Interviewer: The target is a PD-(D/E)XK nuclease family transposase from Fibrobacter.
Target sequence: MEKVGQFSRLENLHVVSFQFFDAFRESPNYRHKVQLRNQEQRVYFERQTVTLIEVNKFLKQKEKFEGDNSRIAQWLRAIDTLNREADFSEFATDPVFKVLQNEVKLCNFSARYMRCELMKDFDEAWLKHRTACEIAKMLLEQGKLSVAEISAVTKLSEKEISEL
Starting binder: GELREVSPEELLEEVKRQFGELAERAIEQILAPARSLPNIEIRASMQDNIVVIVLRDKDDDDDDNEIRFLIEFSKDGNEVIMIILPFSH

Co-folded model of the target and the binder:
Amino acid sequence: MEKVGQFSRLENLHVVSFQFFDAFRESPNYRHKVQLRNQEQRVYFERQTVTLIEVNKFLKQKEKFEGDNSRIAQWLRAIDTLNREADFSEFATDPVFKVLQNEVKLCNFSARYMRCELMKDFDEAWLKHRTACEIAKMLLEQGKLSVAEISAVTKLSEKEISEL
Amino acid sequence: GELREVSPEELLEEVKRQFGELAERAIEQILAPARSLPNIEIRASMQDNIVVIVLRDKDDDDDDNEIRFLIEFSKDGNEVIMIILPFSH
């Protein structure tokens, strides 16, 4: 089986991440596309986009989304319904939202009180990992180190480096 | 739901098998930073195109800190949608 066929099916990766804090407090918008750039203004992951959704901002302006049937809007309505502890039956027929309901119940979710010290530690680790990826990409472009040597320097696995 | 618990390694293998290397990379962007955290338990579960990853602080018995990632891989193959549920008792 040729790898070209599999990779052509998955040509781009769109990541949508819902956040329960307002990362962009100066903006009235709850939806932000984020494109990562290194110090030289190069796009870090050209085949990946990230959309950050500030859930609390959405909850304050949800009526503006009437008529939007996109999957992101469906997620937001499901989240809003769970946060209000309203009737979830229309969403529970969807296997994804049925799992969401259970996970929200397990974490005792409340958008007003979502606070977690572990989240700060994870955010720091995530940034360090992205920085390591950026460094590994630059070292690959220089062509002076083997993948094994880059792995030792950046602490990234050789598999991760091969996918940069 | 009917999530089946899998090891993080099994999760990566299955995500790659079902959704390809870009999907596996998306999961690794969570697991790689998580592995660098001290005293973190990583648990993973999967059902079809739904993934749950739980990070829990092993050392904080009085203040159960965990992060739950619920991830949907789109069936048309181009989108990963996730919610991050930070939780503290």
Nobody has measured binding here; the structures and the effects we discuss are both computed by a structure prediction model. The first design changes the binder's last strand: Pro86 to Gln. What does that do?

Designer: Pro86 rests against the target's Cys116 and Met119. With Gln there, the design underperforms in silico by a wide margin, and the working design stays as it is. The model no longer settles on a trustworthy placement, so there are no new contacts to read. A longer, polar side chain probably suits this largely nonpolar spot poorly, though that alone hardly accounts for so large a drop.

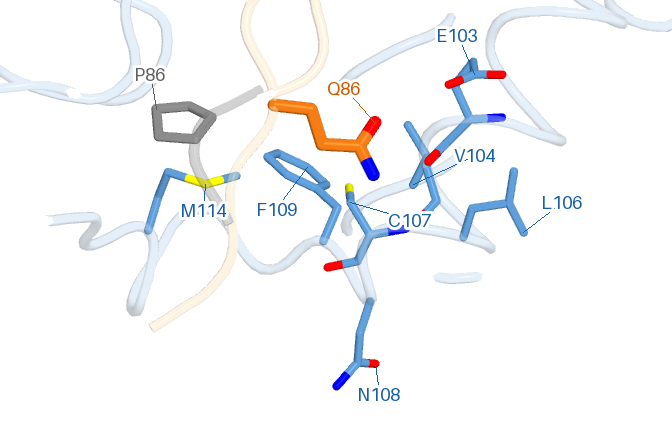
Pro86 to Gln, laid onto the earlier design's pose, near target residues Cys116's neighbor Met114, Leu106 and Phe109, with the old side chain gray, the new one orange and the target blue. Here and below, any dashes link polar atoms that lie close in one sampled model; only those that persist from model to model count as bonds in the text.

Interviewer: The same position again, with its neighbor: Pro86 to Ser and Phe87 to Tyr together.

Designer: Pro86 has the contacts just described, while Phe87 has no lasting contact with the target. The predicted effect is neutral, so neither substitution is carried forward. Ser86 only grazes Cys116, Met119 and the residues beside them, but Tyr87 now lies against the target's Cys107 and Asn108. Ser is polar too, so polarity by itself cannot explain the Gln result; Ser's smaller size may help, or Tyr87 may compensate. The pair can't tell us which.

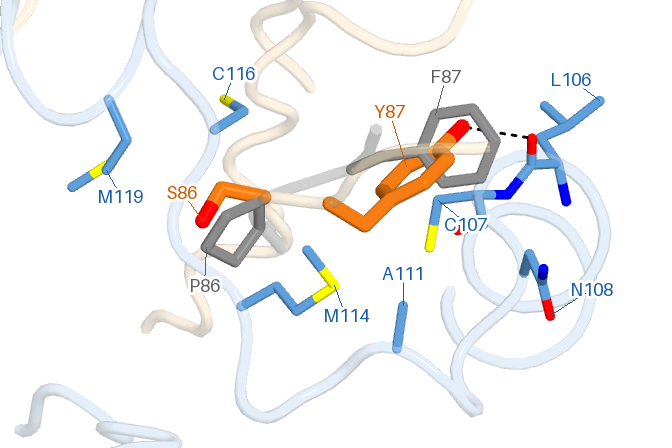
Pro86 to Ser and Phe87 to Tyr, with target residues Cys107, Asn108, Cys116 and Met119.

Interviewer: Now Ile83 to Phe, also in the last strand.

Designer: Ile83 fills a greasy pocket made by the target's Phe18, Phe20, Trp75, Ile79 and Leu100. Enlarging it leaves the prediction essentially level, and the working design keeps Ile. Phe83 holds all five contacts and adds Phe109, while the binder's Leu70 loses its contact with Val99. One large hydrophobic side chain seems to do the job of another here.

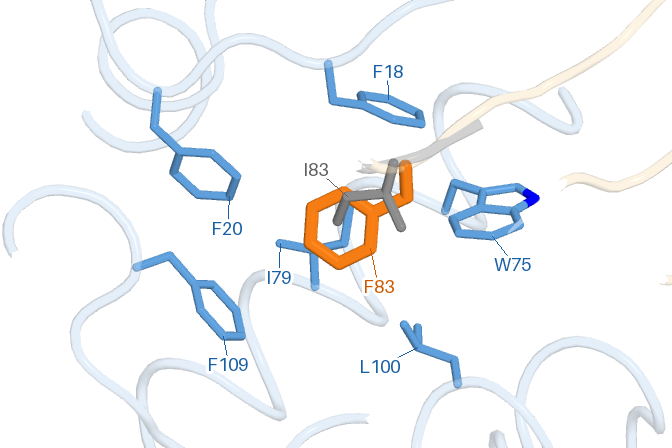
Ile83 to Phe in the pocket formed by target residues Phe18, Phe20, Trp75, Ile79, Leu100 and Phe109.

Interviewer: The next design pairs Leu3 to Ser, in a loop near the start of the chain, with Glu72 to Arg in the third strand.

Designer: Leu3 packs against the target's Val99. Glu72 forms a salt bridge with Arg71, hydrogen-bonds to Trp75 and lies along Val96. The predicted effect is negative, and both substitutions are dropped. Ser3 has no steady contact. Arg72 keeps Val96 and finds a new partner in Asp94, but gives up Arg71 and Trp75. Placing a positive charge near the target's Arg71 is a plausible cost; so is losing Leu3, and the design doesn't separate them.

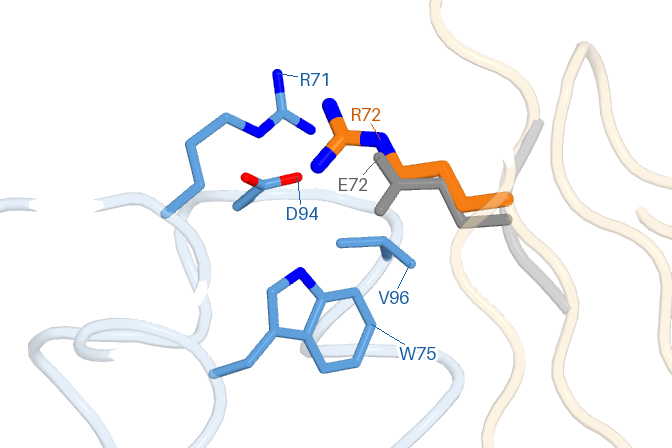
Glu72 to Arg beside target residues Arg71, Trp75, Asp94 and Val96.

Interviewer: What about Ala32 to Ile, near the end of the binder's second helix?

Designer: Ala32 touches the target's His129. Swapping in Ile neither gains nor loses in silico, so Ala stays. The bulkier side chain keeps His129 and reaches Glu160 as well. That extra contact is with a charged residue, which may offer a hydrophobic side chain little.

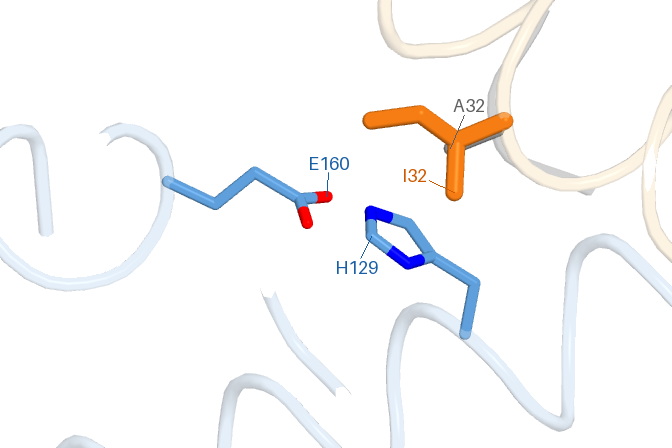
Ala32 to Ile facing target residues His129 and Glu160.

Interviewer: Staying on that helix, Arg25 to Phe.

Designer: Arg25 lies against the target's Phe45. This design performs on a par with the working design, which remains unchanged. Phe25 meets the same Phe45 and nothing more. An aromatic ring can pack there about as well as Arg's long chain, so the swap appears to trade like for like.

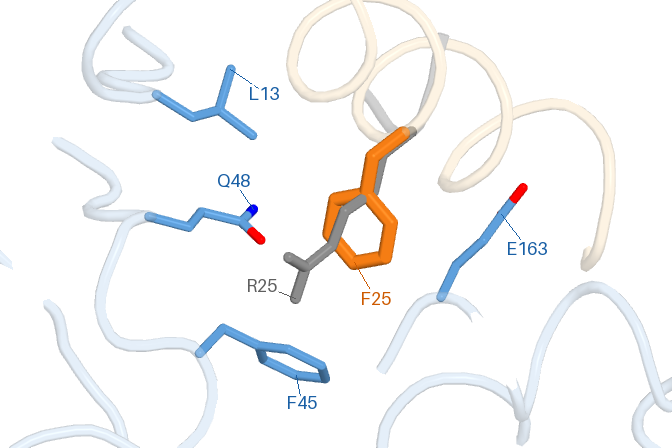
Arg25 to Phe near target residues Leu13, Phe45, Gln48 and Glu163.

Interviewer: The following design combines Glu21 to Val, at the start of that helix, with Ile83 to Ala.

Designer: Glu21 sits close to the target's Glu163, two like charges together, and Ile83 occupies the Phe18, Phe20, Trp75, Ile79 and Leu100 pocket. Again there is no clear predicted change, and neither substitution is kept. Val21 makes no steady contact, and Ala83 retains only Trp75. So much lost packing might be expected to cost something; removing the like charge may offset it, but the pair leaves that open.

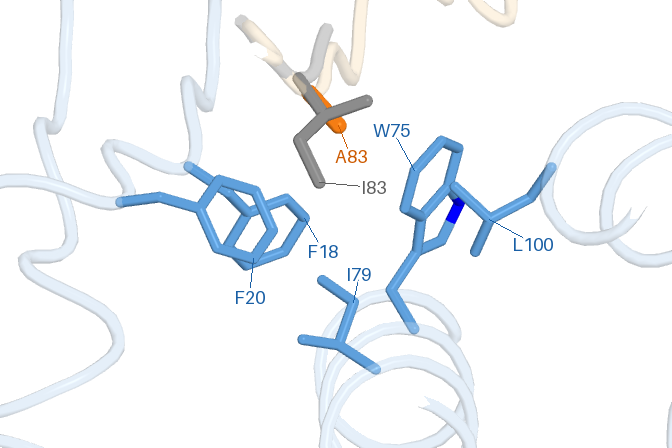
Ile83 to Ala in the pocket of target residues Phe18, Phe20, Trp75, Ile79 and Leu100.

Interviewer: Two substitutions in the binder's sheet come next: Ile50 to Phe and Ile67 to Asn.

Designer: Ile50 packs on the target's Pro95, Val96 and Val99; Ile67 on Leu118, Met119 and Phe122. This design underperforms in silico, so both Ile residues stay. Phe50 trades Pro95 for Trp75, and the binder's Leu70 loses Trp75 and Val99. Asn67 keeps Leu118 and Met119 but not Phe122. A polar side chain among hydrophobic neighbors is a likely part of the problem, yet the crowding around Phe50 could matter just as much.

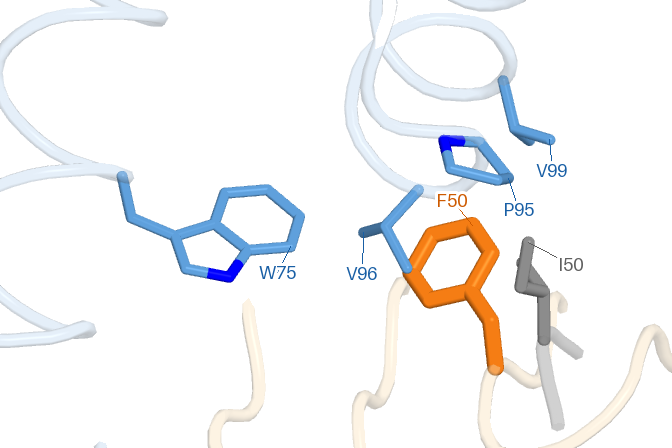
Ile50 to Phe beside target residues Trp75, Pro95, Val96 and Val99.

Interviewer: Then Glu24 to Met in the helix, together with Leu85 to Lys in the last strand.

Designer: Glu24 makes a salt bridge with the target's Lys159 but also sits near Glu163. Leu85 packs on Phe20 and Glu103. The predicted effect is flat, and the working design carries on without either change. Met24 has no steady contact, while Lys85 turns up against Met119. The contacts don't show why losing the salt bridge costs nothing overall.

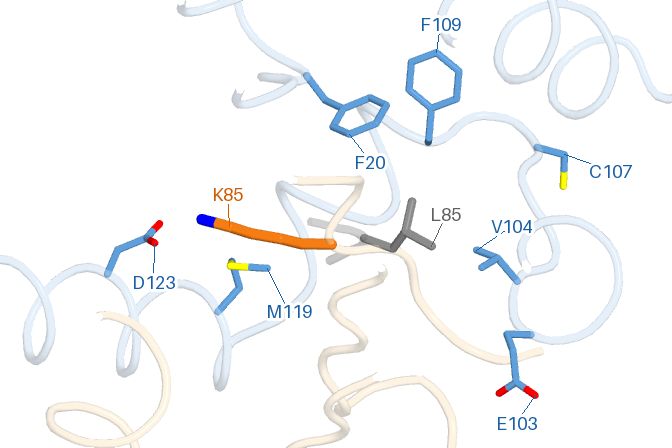
Leu85 to Lys among target residues Phe20, Glu103, Met119 and Asp123.

Interviewer: Ala26 to Tyr, in the middle of the helix, with Leu55 to Phe in the second strand?

Designer: Ala26 just brushes the target's Leu13, and Leu55 packs on Phe122. The design matches the working design without beating it, so both substitutions are set aside. Tyr26 now packs on Leu13 and Val15, and Phe55 stays on Phe122. The larger side chain at 26 plainly finds a surface to cover, but the added contact brings no predicted benefit in this pairing.

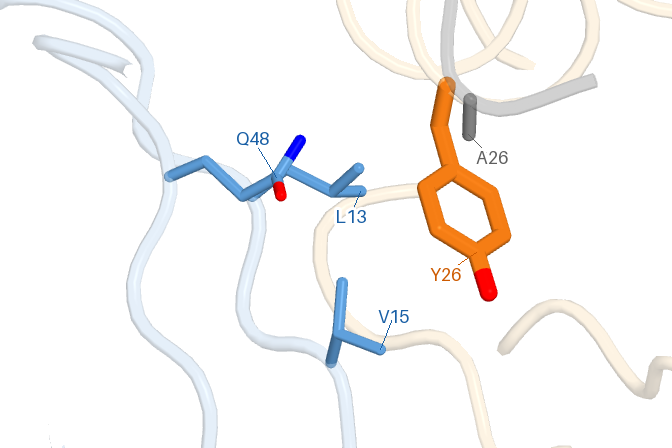
Ala26 to Tyr near target residues Leu13, Val15 and Gln48.

Interviewer: A subtle one: Ile84 to Leu.

Designer: Ile84, in the last strand, packs on the target's Met119. The predicted effect is negligible, and Ile is retained. Leu84 makes the same contact. The two side chains are equal in size and equally greasy, which probably explains the tie.

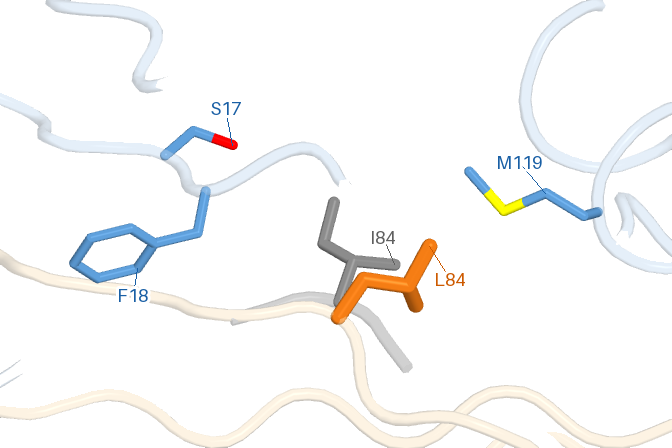
Ile84 to Leu near target residues Ser17, Phe18 and Met119.

Interviewer: Next, Glu66 to Phe in a loop and Phe87 to Thr near the chain's end.

Designer: Glu66 only skims the target's Cys116 and Leu118, and Phe87 has no steady partner. Nothing moves appreciably in silico, and neither substitution is adopted. Phe66 skims the same two residues; Thr87 lightly touches Cys107, Met114 and Cys116. Both positions contribute little contact in this pose, before or after, so a neutral result fits.

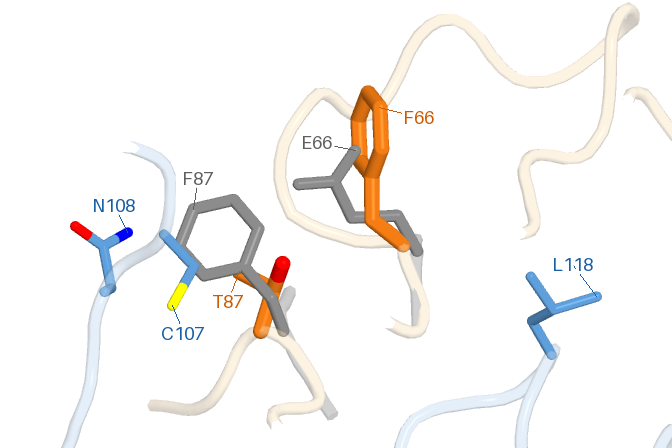
Glu66 to Phe and Phe87 to Thr, with target residues Cys107, Asn108 and Leu118.

Interviewer: And Gln29 to Asn in the helix with Leu70 to Phe in the third strand?

Designer: Gln29 hydrogen-bonds to the target's Gln48, and Leu70 packs on Trp75, Val99 and Leu100. This design draws level with the working design, which is left alone. The shorter Asn29 merely grazes Gln48 and Trp126. Phe70 keeps its three contacts and adds Val96, though the binder's Ile50 loses Pro95. A gain in one place and losses in others may cancel out.

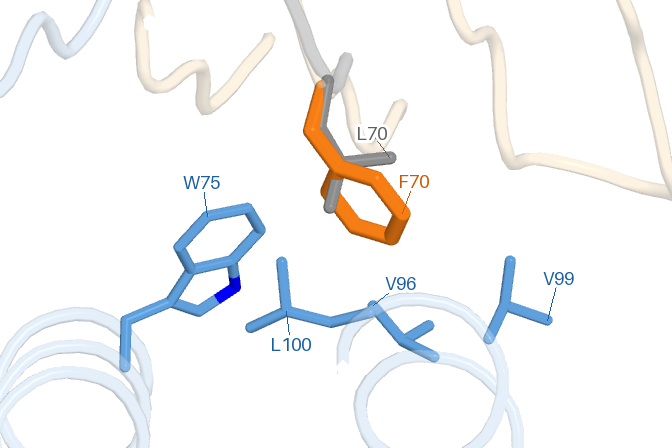
Leu70 to Phe against target residues Trp75, Val96, Val99 and Leu100.

Interviewer: Back to two positions we've seen: Ala26 to His and Glu72 to Ser.

Designer: Ala26 barely reaches the target's Leu13, while Glu72 has its salt bridge with Arg71, its hydrogen bond to Trp75 and its packing on Val96. The design outperforms the working design in silico, so both substitutions are carried forward. His26 packs on Leu13 and Val15; Ser72 just touches Val96. His26 is the one that adds contact, but the pair doesn't isolate it, and the loss of Glu72's bonds evidently isn't prohibitive.

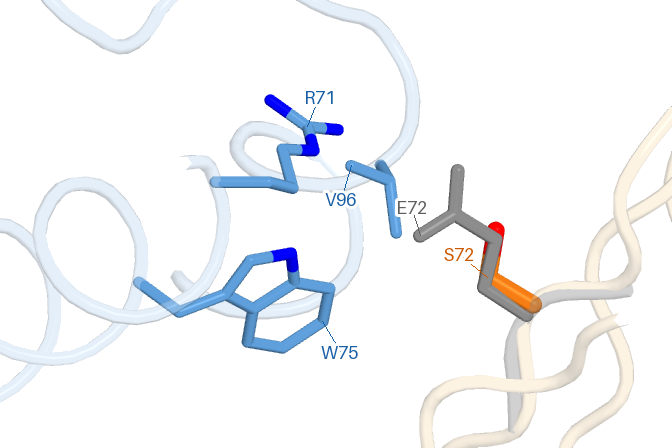
Glu72 to Ser near target residues Arg71, Trp75 and Val96.

Interviewer: With His26 and Ser72 in place, the helix gets Pro33 to Val.

Designer: Pro33 packs on the target's Phe122, Ala125, Trp126 and His129. The predicted effect is positive, and Val33 joins the working design. It touches the same four residues, so its own contacts don't explain the gain. The whole pose shifts, though: His26 moves from Leu13 onto Trp126, Glu28 gains a salt bridge with Lys159, and Glu24 is no longer close to Glu163. Better-matched charges may be part of the improvement.

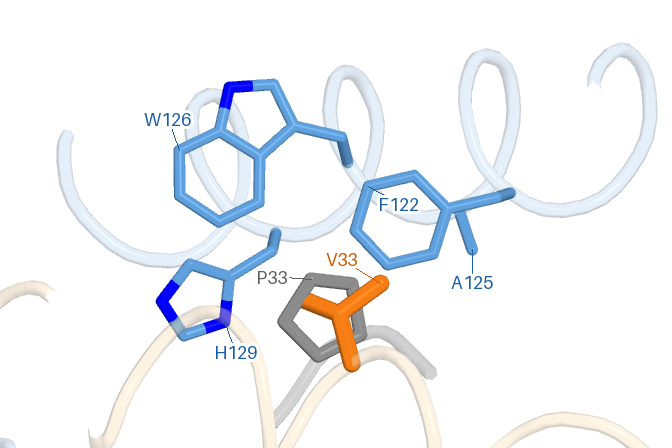
Pro33 to Val facing target residues Phe122, Ala125, Trp126 and His129.

Interviewer: Now position 26 once more, on its own: His26 to Val.

Designer: In the working design, His26 packs on the target's Val15 and Trp126. Val26 underperforms in silico by a large margin, and His stays. It only grazes Leu13, Val15 and Gln48, the pose shifts again, and the binder's Ile30 loses Phe122. Val is smaller and not aromatic, so losing the contact with Trp126 is a reasonable suspect.

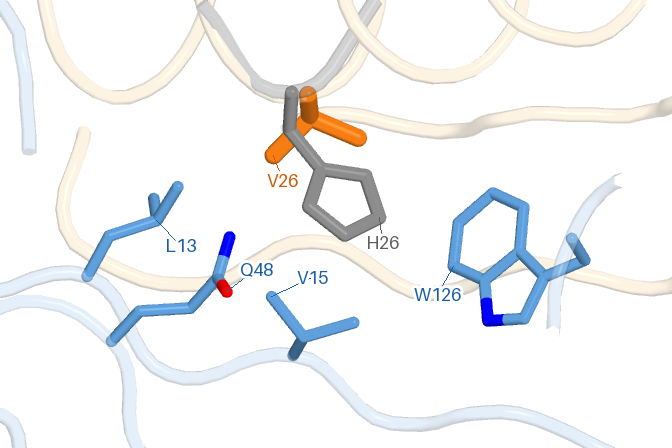
His26 to Val near target residues Leu13, Val15, Gln48 and Trp126.

Interviewer: Which design stands as the overall best?

Designer: The one with His26, Val33 and Ser72, which outperforms the starting design in silico.
Best design: GELREVSPEELLEEVKRQFGELAERHIEQILAVARSLPNIEIRASMQDNIVVIVLRDKDDDDDDNEIRFLISFSKDGNEVIMIILPFSH

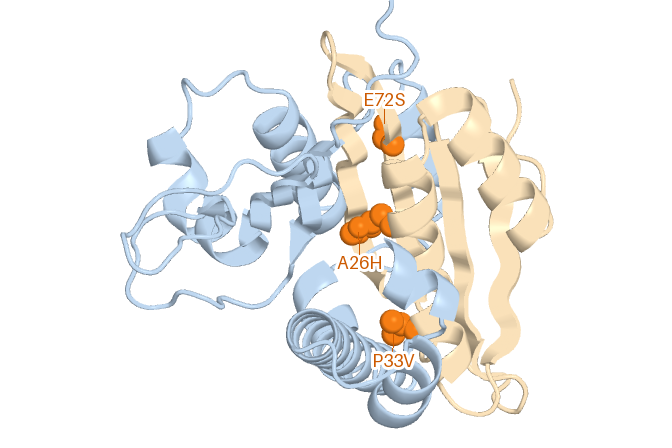
The whole final complex, with the target pale blue, the binder pale orange and the substituted side chains as orange spheres.

Interviewer: So what does this target want from a binder?

Designer: The predictions favor a helix and a sheet that cover its greasy surfaces together. On the helix, they favor His at 26, against Val15 and Trp126, over Val; Tyr was only neutral, and it was tried before the pose shifted and alongside another change. Val at 33 is favored over Pro, and Glu28 suits the target's Lys159.

In the sheet, hydrophobic side chains at 50, 67 and 70 face Trp75, Val96, Val99, Leu118, Met119 and Phe122. Keeping Ile at both 50 and 67 looks prudent, since changing them together was unfavorable. At 72, Ser is acceptable alongside His26, while Arg looked poor alongside the loss of Leu3.

The last strand pairs through its backbone with the target's strand around His14 to Phe18. In the final pose Leu85, not Ile83, fills most of the Phe18, Phe20, Trp75, Ile79 and Leu100 pocket, and Phe87 packs near Phe109. The tolerance seen earlier at 83, 85 and 87 may therefore not carry over. Gln at 86 is best avoided; Ser there was neutral, but only with Tyr87 beside it.